Designing a nanobody against a Chthonomonas nuclease

A binder at this site has to cover a chemically mixed surface. Hydrophobic side chains lie among acids, bases and amides, spread over helices, a short strand and a loop. Burying the hydrophobic parts is favorable, but polar groups buried along with them lose their water and need new partners. The target is a putative pre-16S rRNA nuclease from Chthonomonas, and the binder is a nanobody, a single antibody domain with the binding loops CDR1, CDR2 and CDR3.

Target sequence: MKILGLDVGEKTIGVAISDEEERWAFPVQTIVRQEGWRRDMAAIRALVASEKIGRIVVGLPLTLEGQKGVQAQKVEAFLQILRRNVRIPIEVLDERFTTLEAERVLRSLESDFRRRKEVVDANAACLILQTYLDRRQHK

Starting nanobody: EVQLVESGGGLVQTGDSLRLSCAASGSASDSFQSAWFRQAPGKQRELVARVGLEGTTYYADFAKVRFTISRDTAKQTVYLQMSSLRPEDTAVYYCAVNTFFGQYWGQGTQVTVSS

In silico complex, binder last:
């Protein structure tokens, strides 16, 4: 079965999917969030069914001190809704260590990053998912 | 935006070593993961090894002892050091990178190991 990775933002949700062997992550798409949650959840449920997803991983942007800021609280609100809308396991990835590496990479990018936001979101979800896959292999 | 070129393949004998290189053009500094895959004739492509941002590595079971993946960020190059090569290692080897702007694949380099 495949694993779905989500990077949940205020306006977008980045989507990545693993291979069948759960070893390599592919960026797939970015969902443009709608008012309310119903259309967003329908899009996620459609991906779960069409790609035969067995597990969802969601990134949680904690501070380096391990505290939940405004962004993490918004992701947790999303998670409460998601848990009501899918029947498969949902795991949360602590992004503290991947956040530092992502920031280093993003600082090397110029303003082009902002013009291609939707592409970057799917690839950020790919980083989340790949970090999760790597951690499973070393446990 | 990123082009990957593999090199270092060739015809070798059982027991030989080879070092594959994957040079990236463009902004490979935005990559967060690099990998080598291989595909033998009539078989599905399979992951050989991958390396992440912090140097975290993964190796397929067949590669754990004999192969080493590494990355030189200054040269924007990913390597696969292959030792103790066997005929079953015969395949086209592909490199791949995940970046914040996309996933990119090279054209592949042929490795042939004779008995």

Residues are numbered sequentially along each chain, without an antibody numbering scheme. Every structure and effect described here is computed, not measured. Each step changes a nanobody residue in the best design so far and is judged against that design.

The first step is N98->D in CDR3. The asparagine rests against the target's W24 and hydrogen bonds to the backbone of its A25. The modeled complex suggests that this change loosens binding. The variant has no reliable pose, so its contacts cannot be read. Aspartate has nearly the same shape, but it cannot donate a hydrogen bond and probably brings a charge to a place that wants a neutral amide. N98 stays.

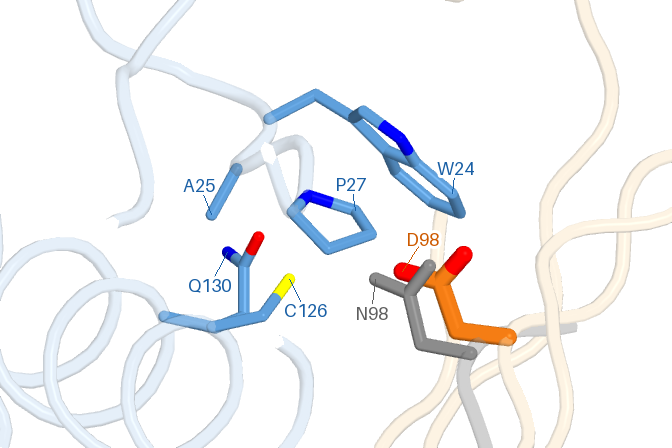
N98->D near the target's W24 and A25, with the old side chain in gray, the new one in orange and target residues in blue. Each close-up shows one of several predicted models, with close polar atoms joined by dashes; only those that persist from model to model count as bonds in the text.

Next comes F101->Y, also in CDR3, where the phenylalanine lies against the target's L109 and R116. The model predicts a stronger interface. Tyrosine keeps the contact with L109 and meets the target's R115 and E118 in place of R116, while the nanobody's framework residue L47 comes to touch the target's R23. A hydroxyl may suit these charged surroundings, but no new hydrogen bond appears, so the reason is uncertain. Y101 is carried forward.

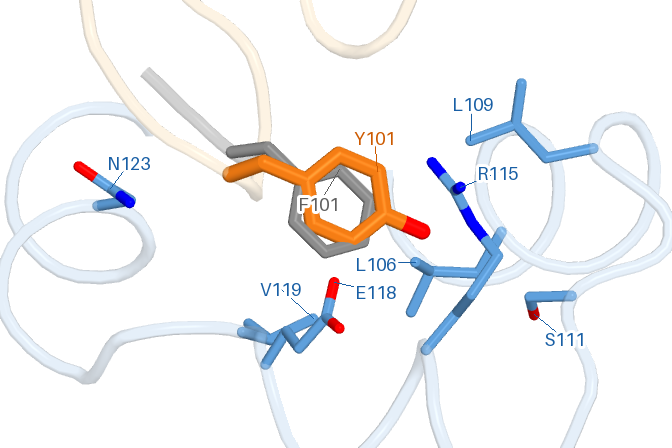
F101->Y with the target's L109, R115 and E118.

Q103->L replaces a CDR3 glutamine that hydrogen bonds to the backbone of the target's A25 and sits against F26 and P27. Taken on its own, this change is predicted to disfavor binding strongly. The model cannot place the variant with confidence. Leucine might seem a good match for phenylalanine and proline, but it offers nothing to the strand's backbone, and that missing hydrogen bond is the likely cost. Q103 stays.

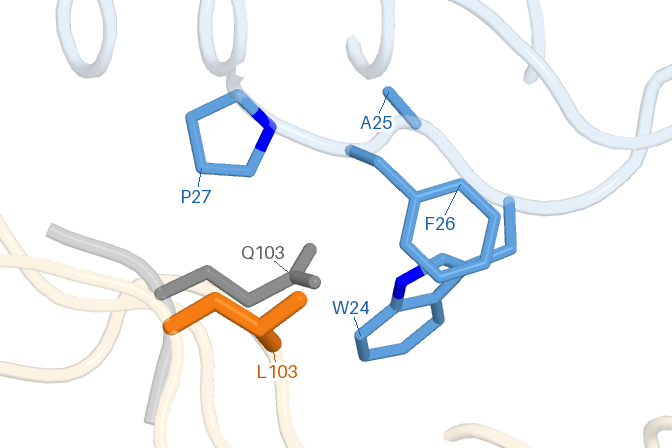
Q103->L beside the target's A25, F26 and P27.

In CDR1, Q33->A shortens a side chain that touches the target's W24 and Q130 and hydrogen bonds to its D134. Against the best design so far, the variant is predicted to be far better. Alanine loses the hydrogen bond but still touches W24 and Q130. Elsewhere, the nanobody's F32 reaches the target's Q130, its T56 meets H138, and the backbone of its T57 hydrogen bonds to Q137. The glutamine probably took up room that the two proteins need to settle together. A33 is carried forward.

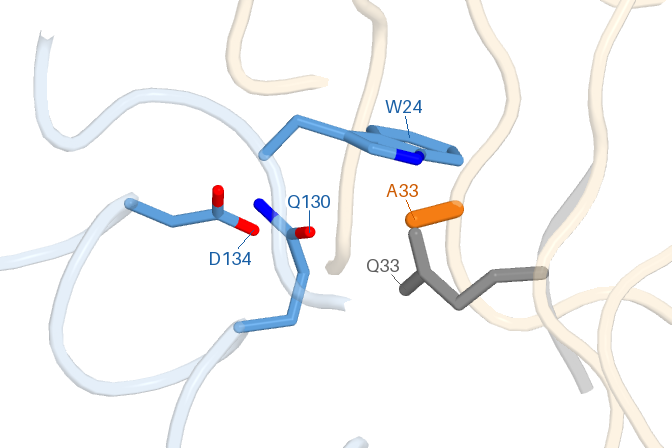
Q33->A with the target's W24, Q130 and D134.

Next door, F32->W enlarges a ring that lies on the target's C126, L127 and Q130. The predicted effect on binding is a loss. Tryptophan touches the same residues, but the nanobody's A33 loses contact with Q130 and its N98 with C126. The larger ring seems to prop its neighbors away from the helix. F32 stays.

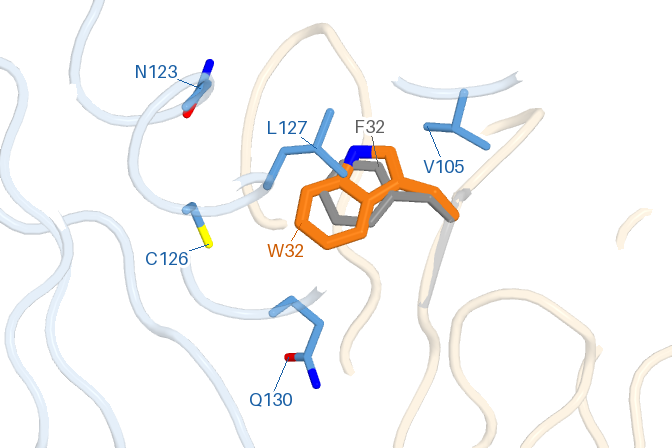
F32->W by the target's C126, L127 and Q130, with the old binder laid onto the new pose.

R50->E reverses a charge in CDR2. The arginine forms a salt bridge with the target's D134, lies against W24, and hydrogen bonds to Q137 and the backbone of R23. The modeled complex suggests much looser binding. Glutamate finds a salt bridge of its own with R23, and both touches and hydrogen bonds to W24. However, the links to D134, Q137 and the R23 backbone are gone, as is the bond from the nanobody's T57 to Q137. An acid near D134 is probably unfavorable, and the new pairing does not appear to replace the old network. R50 stays.

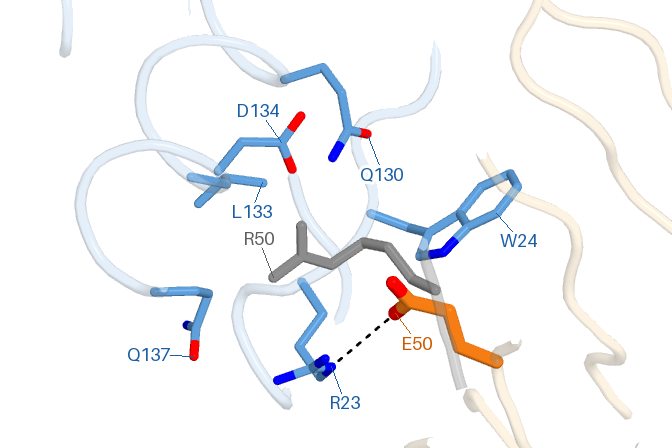
R50->E among the target's R23, W24, D134 and Q137.

Y101->D returns to CDR3. In the current model, the tyrosine's only contact is a hydrogen bond from its backbone to the target's N123. The model predicts an interface of about the same strength. Aspartate only grazes N123. The ring thus seems dispensable in this design, which cautions against crediting the earlier gain to any particular tyrosine contact. Y101 is retained.

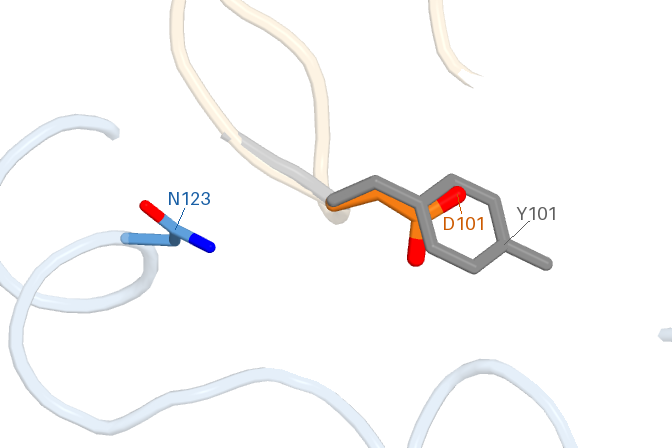
Y101->D near the target's N123, with the old binder laid onto the new pose.

V97->A trims a CDR3 residue that only brushes the target's W24. By itself, the change appears neutral for predicted binding. Alanine brushes W24 just as lightly, so there was probably little contact to lose. V97 stays.

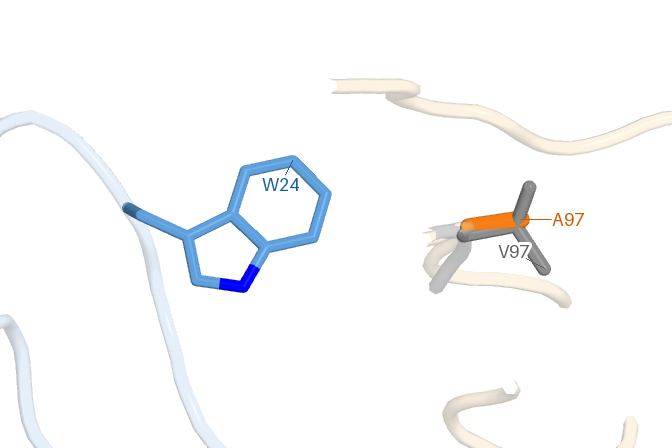
V97->A near the target's W24.

T56->S removes a methyl group from a CDR2 residue that rests on the target's H138. The variant is computed to be roughly equivalent to the best design so far. Serine gives up H138 and makes only slight contact with the target's D134, which suggests that the histidine contact is worth little. T56 stays.

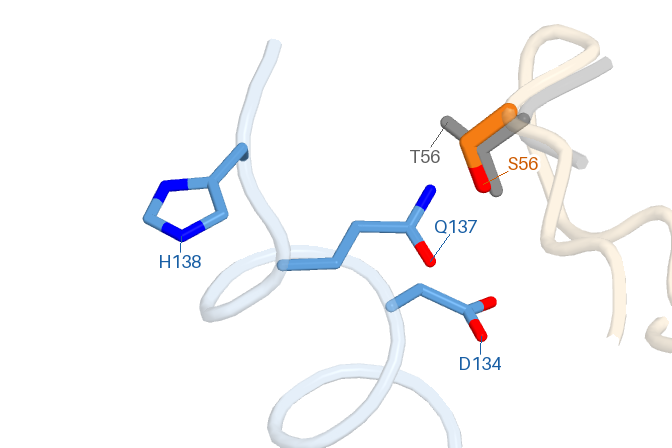
T56->S with the target's D134, Q137 and H138.

A33->R puts a long, positive side chain where alanine touches the target's W24 and Q130. The prediction for binding is a loss. Arginine keeps those contacts, forms a salt bridge with the target's D134 and hydrogen bonds to its T131. The nanobody's F37 and W105 also reach the target's F26, and its R50 rests against R23. But the nanobody's F32 comes away from C126, L127 and Q130. As with glutamine, a long side chain here seems to gain polar bonds at the expense of the surrounding fit. A33 stays.

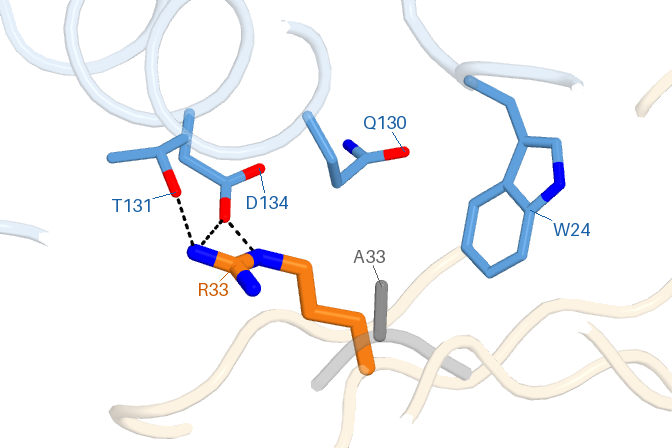
A33->R with the target's W24, Q130, T131 and D134.

T57->D alters a CDR2 residue that hydrogen bonds to the target's Q137 through its backbone. The modeled complex suggests essentially unchanged binding. Aspartate is hardly in contact with Q137, so that bond appears to be expendable. T57 stays.

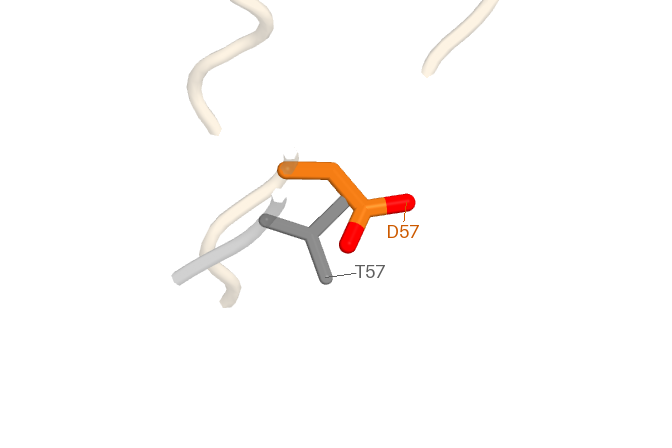
T57->D, with no target residue close enough to be drawn.

G52->L adds a side chain in CDR2, where glycine makes only glancing contact with the target's D134. The model predicts a much weaker interface. Leucine presses on D134, and although the nanobody's Y101 gains contact with the target's R115, its Y58 loses Q137. A hydrocarbon group probably crowds the carboxylate and shields it from water, and the loop may also need glycine's flexibility. G52 stays.

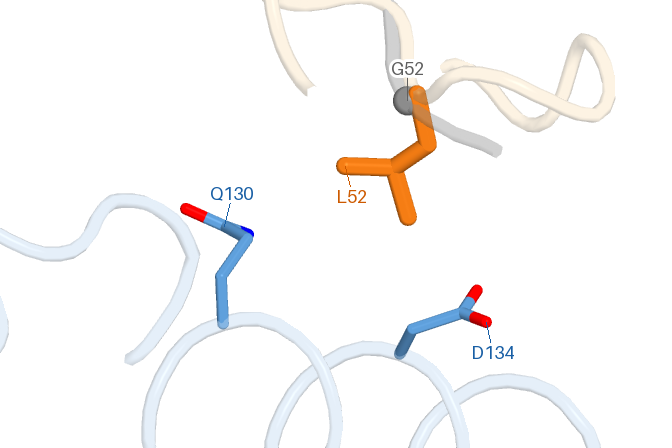
G52->L by the target's Q130 and D134, with the old binder laid onto the new pose.

At the neighboring position, L53->S replaces a leucine that now barely reaches the target's L127, T131 and D134. On its own, this change is predicted to favor binding. Serine touches the target's Q130 and hydrogen bonds to both the side chain and backbone of T131. It also bonds to D134 through its own hydroxyl and backbone. The nanobody's E54 joins in, touching T131 and R135 and making a backbone hydrogen bond to D134, though its F32 loses Q130. A small polar residue likely lets CDR2 lie close along this polar face of the helix. S53 is carried forward.

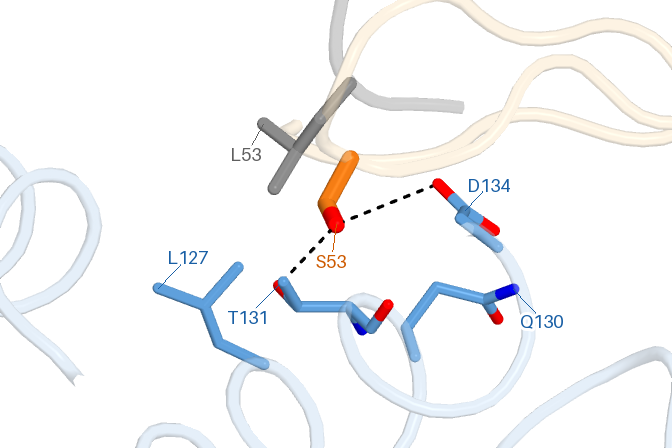
L53->S with the target's L127, Q130, T131 and D134.

R50->K exchanges one base for another at the position that contacts the target's R23 backbone, W24, D134 and Q137. In the prediction, it comes out about level with the best design so far. Lysine reproduces all of those interactions, though the nanobody's S53 and E54 lose some of their contacts with the helix. Set beside the glutamate result, this suggests that a positive charge on a long side chain matters more than arginine itself. R50 stays.

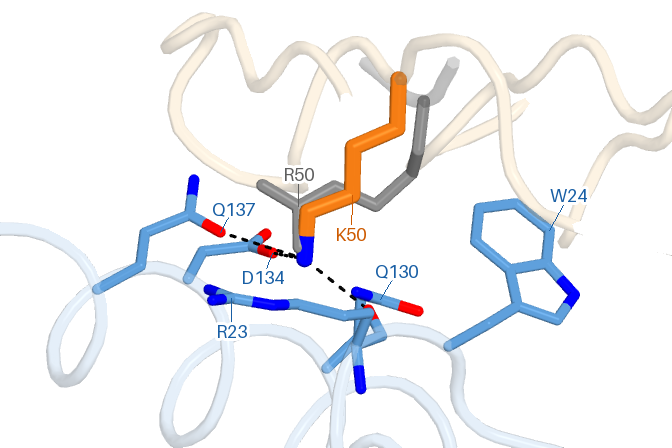
R50->K among the target's R23, W24, D134 and Q137.

F100->I replaces a CDR3 ring that lies against the target's E101, A102, V105 and L127, while its backbone hydrogen bonds to N123. The predicted effect on binding is no real change. Isoleucine keeps only the backbone bond. That bond may matter more than the ring, but the contacts do not explain why losing so much packing costs so little. F100 stays.

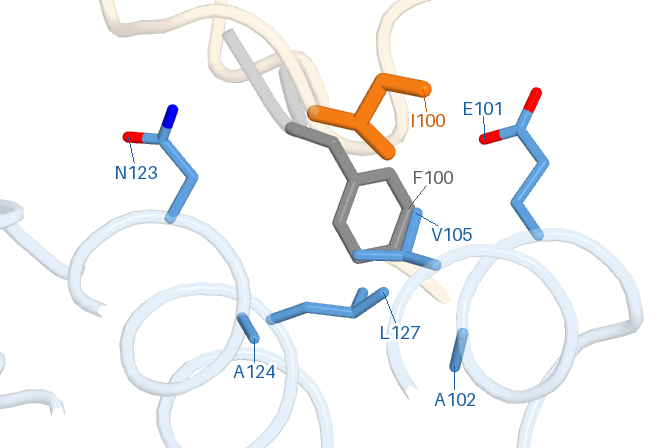
F100->I with the target's E101, A102, V105, N123 and L127.

The best design overall carries Q33->A + L53->S + F101->Y. It is predicted to bind far better than the starting nanobody, and its interface is modeled with confidence.

Final nanobody: EVQLVESGGGLVQTGDSLRLSCAASGSASDSFASAWFRQAPGKQRELVARVGSEGTTYYADFAKVRFTISRDTAKQTVYLQMSSLRPEDTAVYYCAVNTFYGQYWGQGTQVTVSS

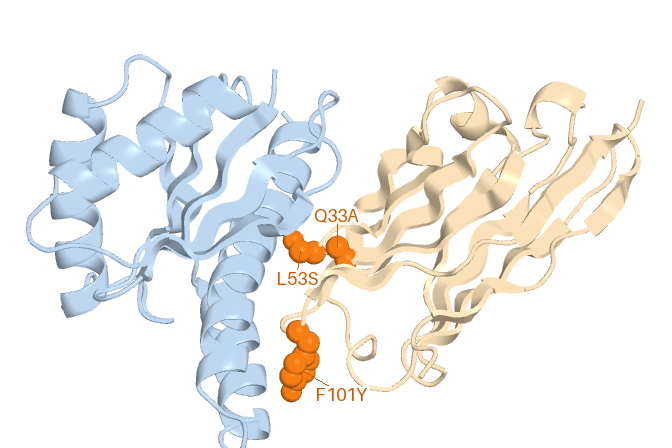
The whole final complex, with the target in pale blue, the nanobody in pale orange and the side chains that differ from the start as orange spheres.

The predictions favor a binder that grips both the target's R23 to P27 segment and its helix from C126 to Q137. On the nanobody, neutral amides at 98 and 103 pair with the target's A25 backbone, and arginine or lysine at 50 links the R23 backbone to D134 while lying against W24. Small residues appear to allow a close approach: alanine at 33, glycine at 52, and serine at 53 to hydrogen bond with the target's T131 and D134. Phenylalanine at 32 suits the target's C126 and L127. Tyrosine is preferred to phenylalanine at 101, although aspartate does about as well as tyrosine there, and positions 56, 57, 97 and 100 tolerate the changes tried. The predictions argue against an acid at 50 or 98, leucine at 103, and extra bulk at 32, 33 or 52, even when the larger side chain makes new contacts.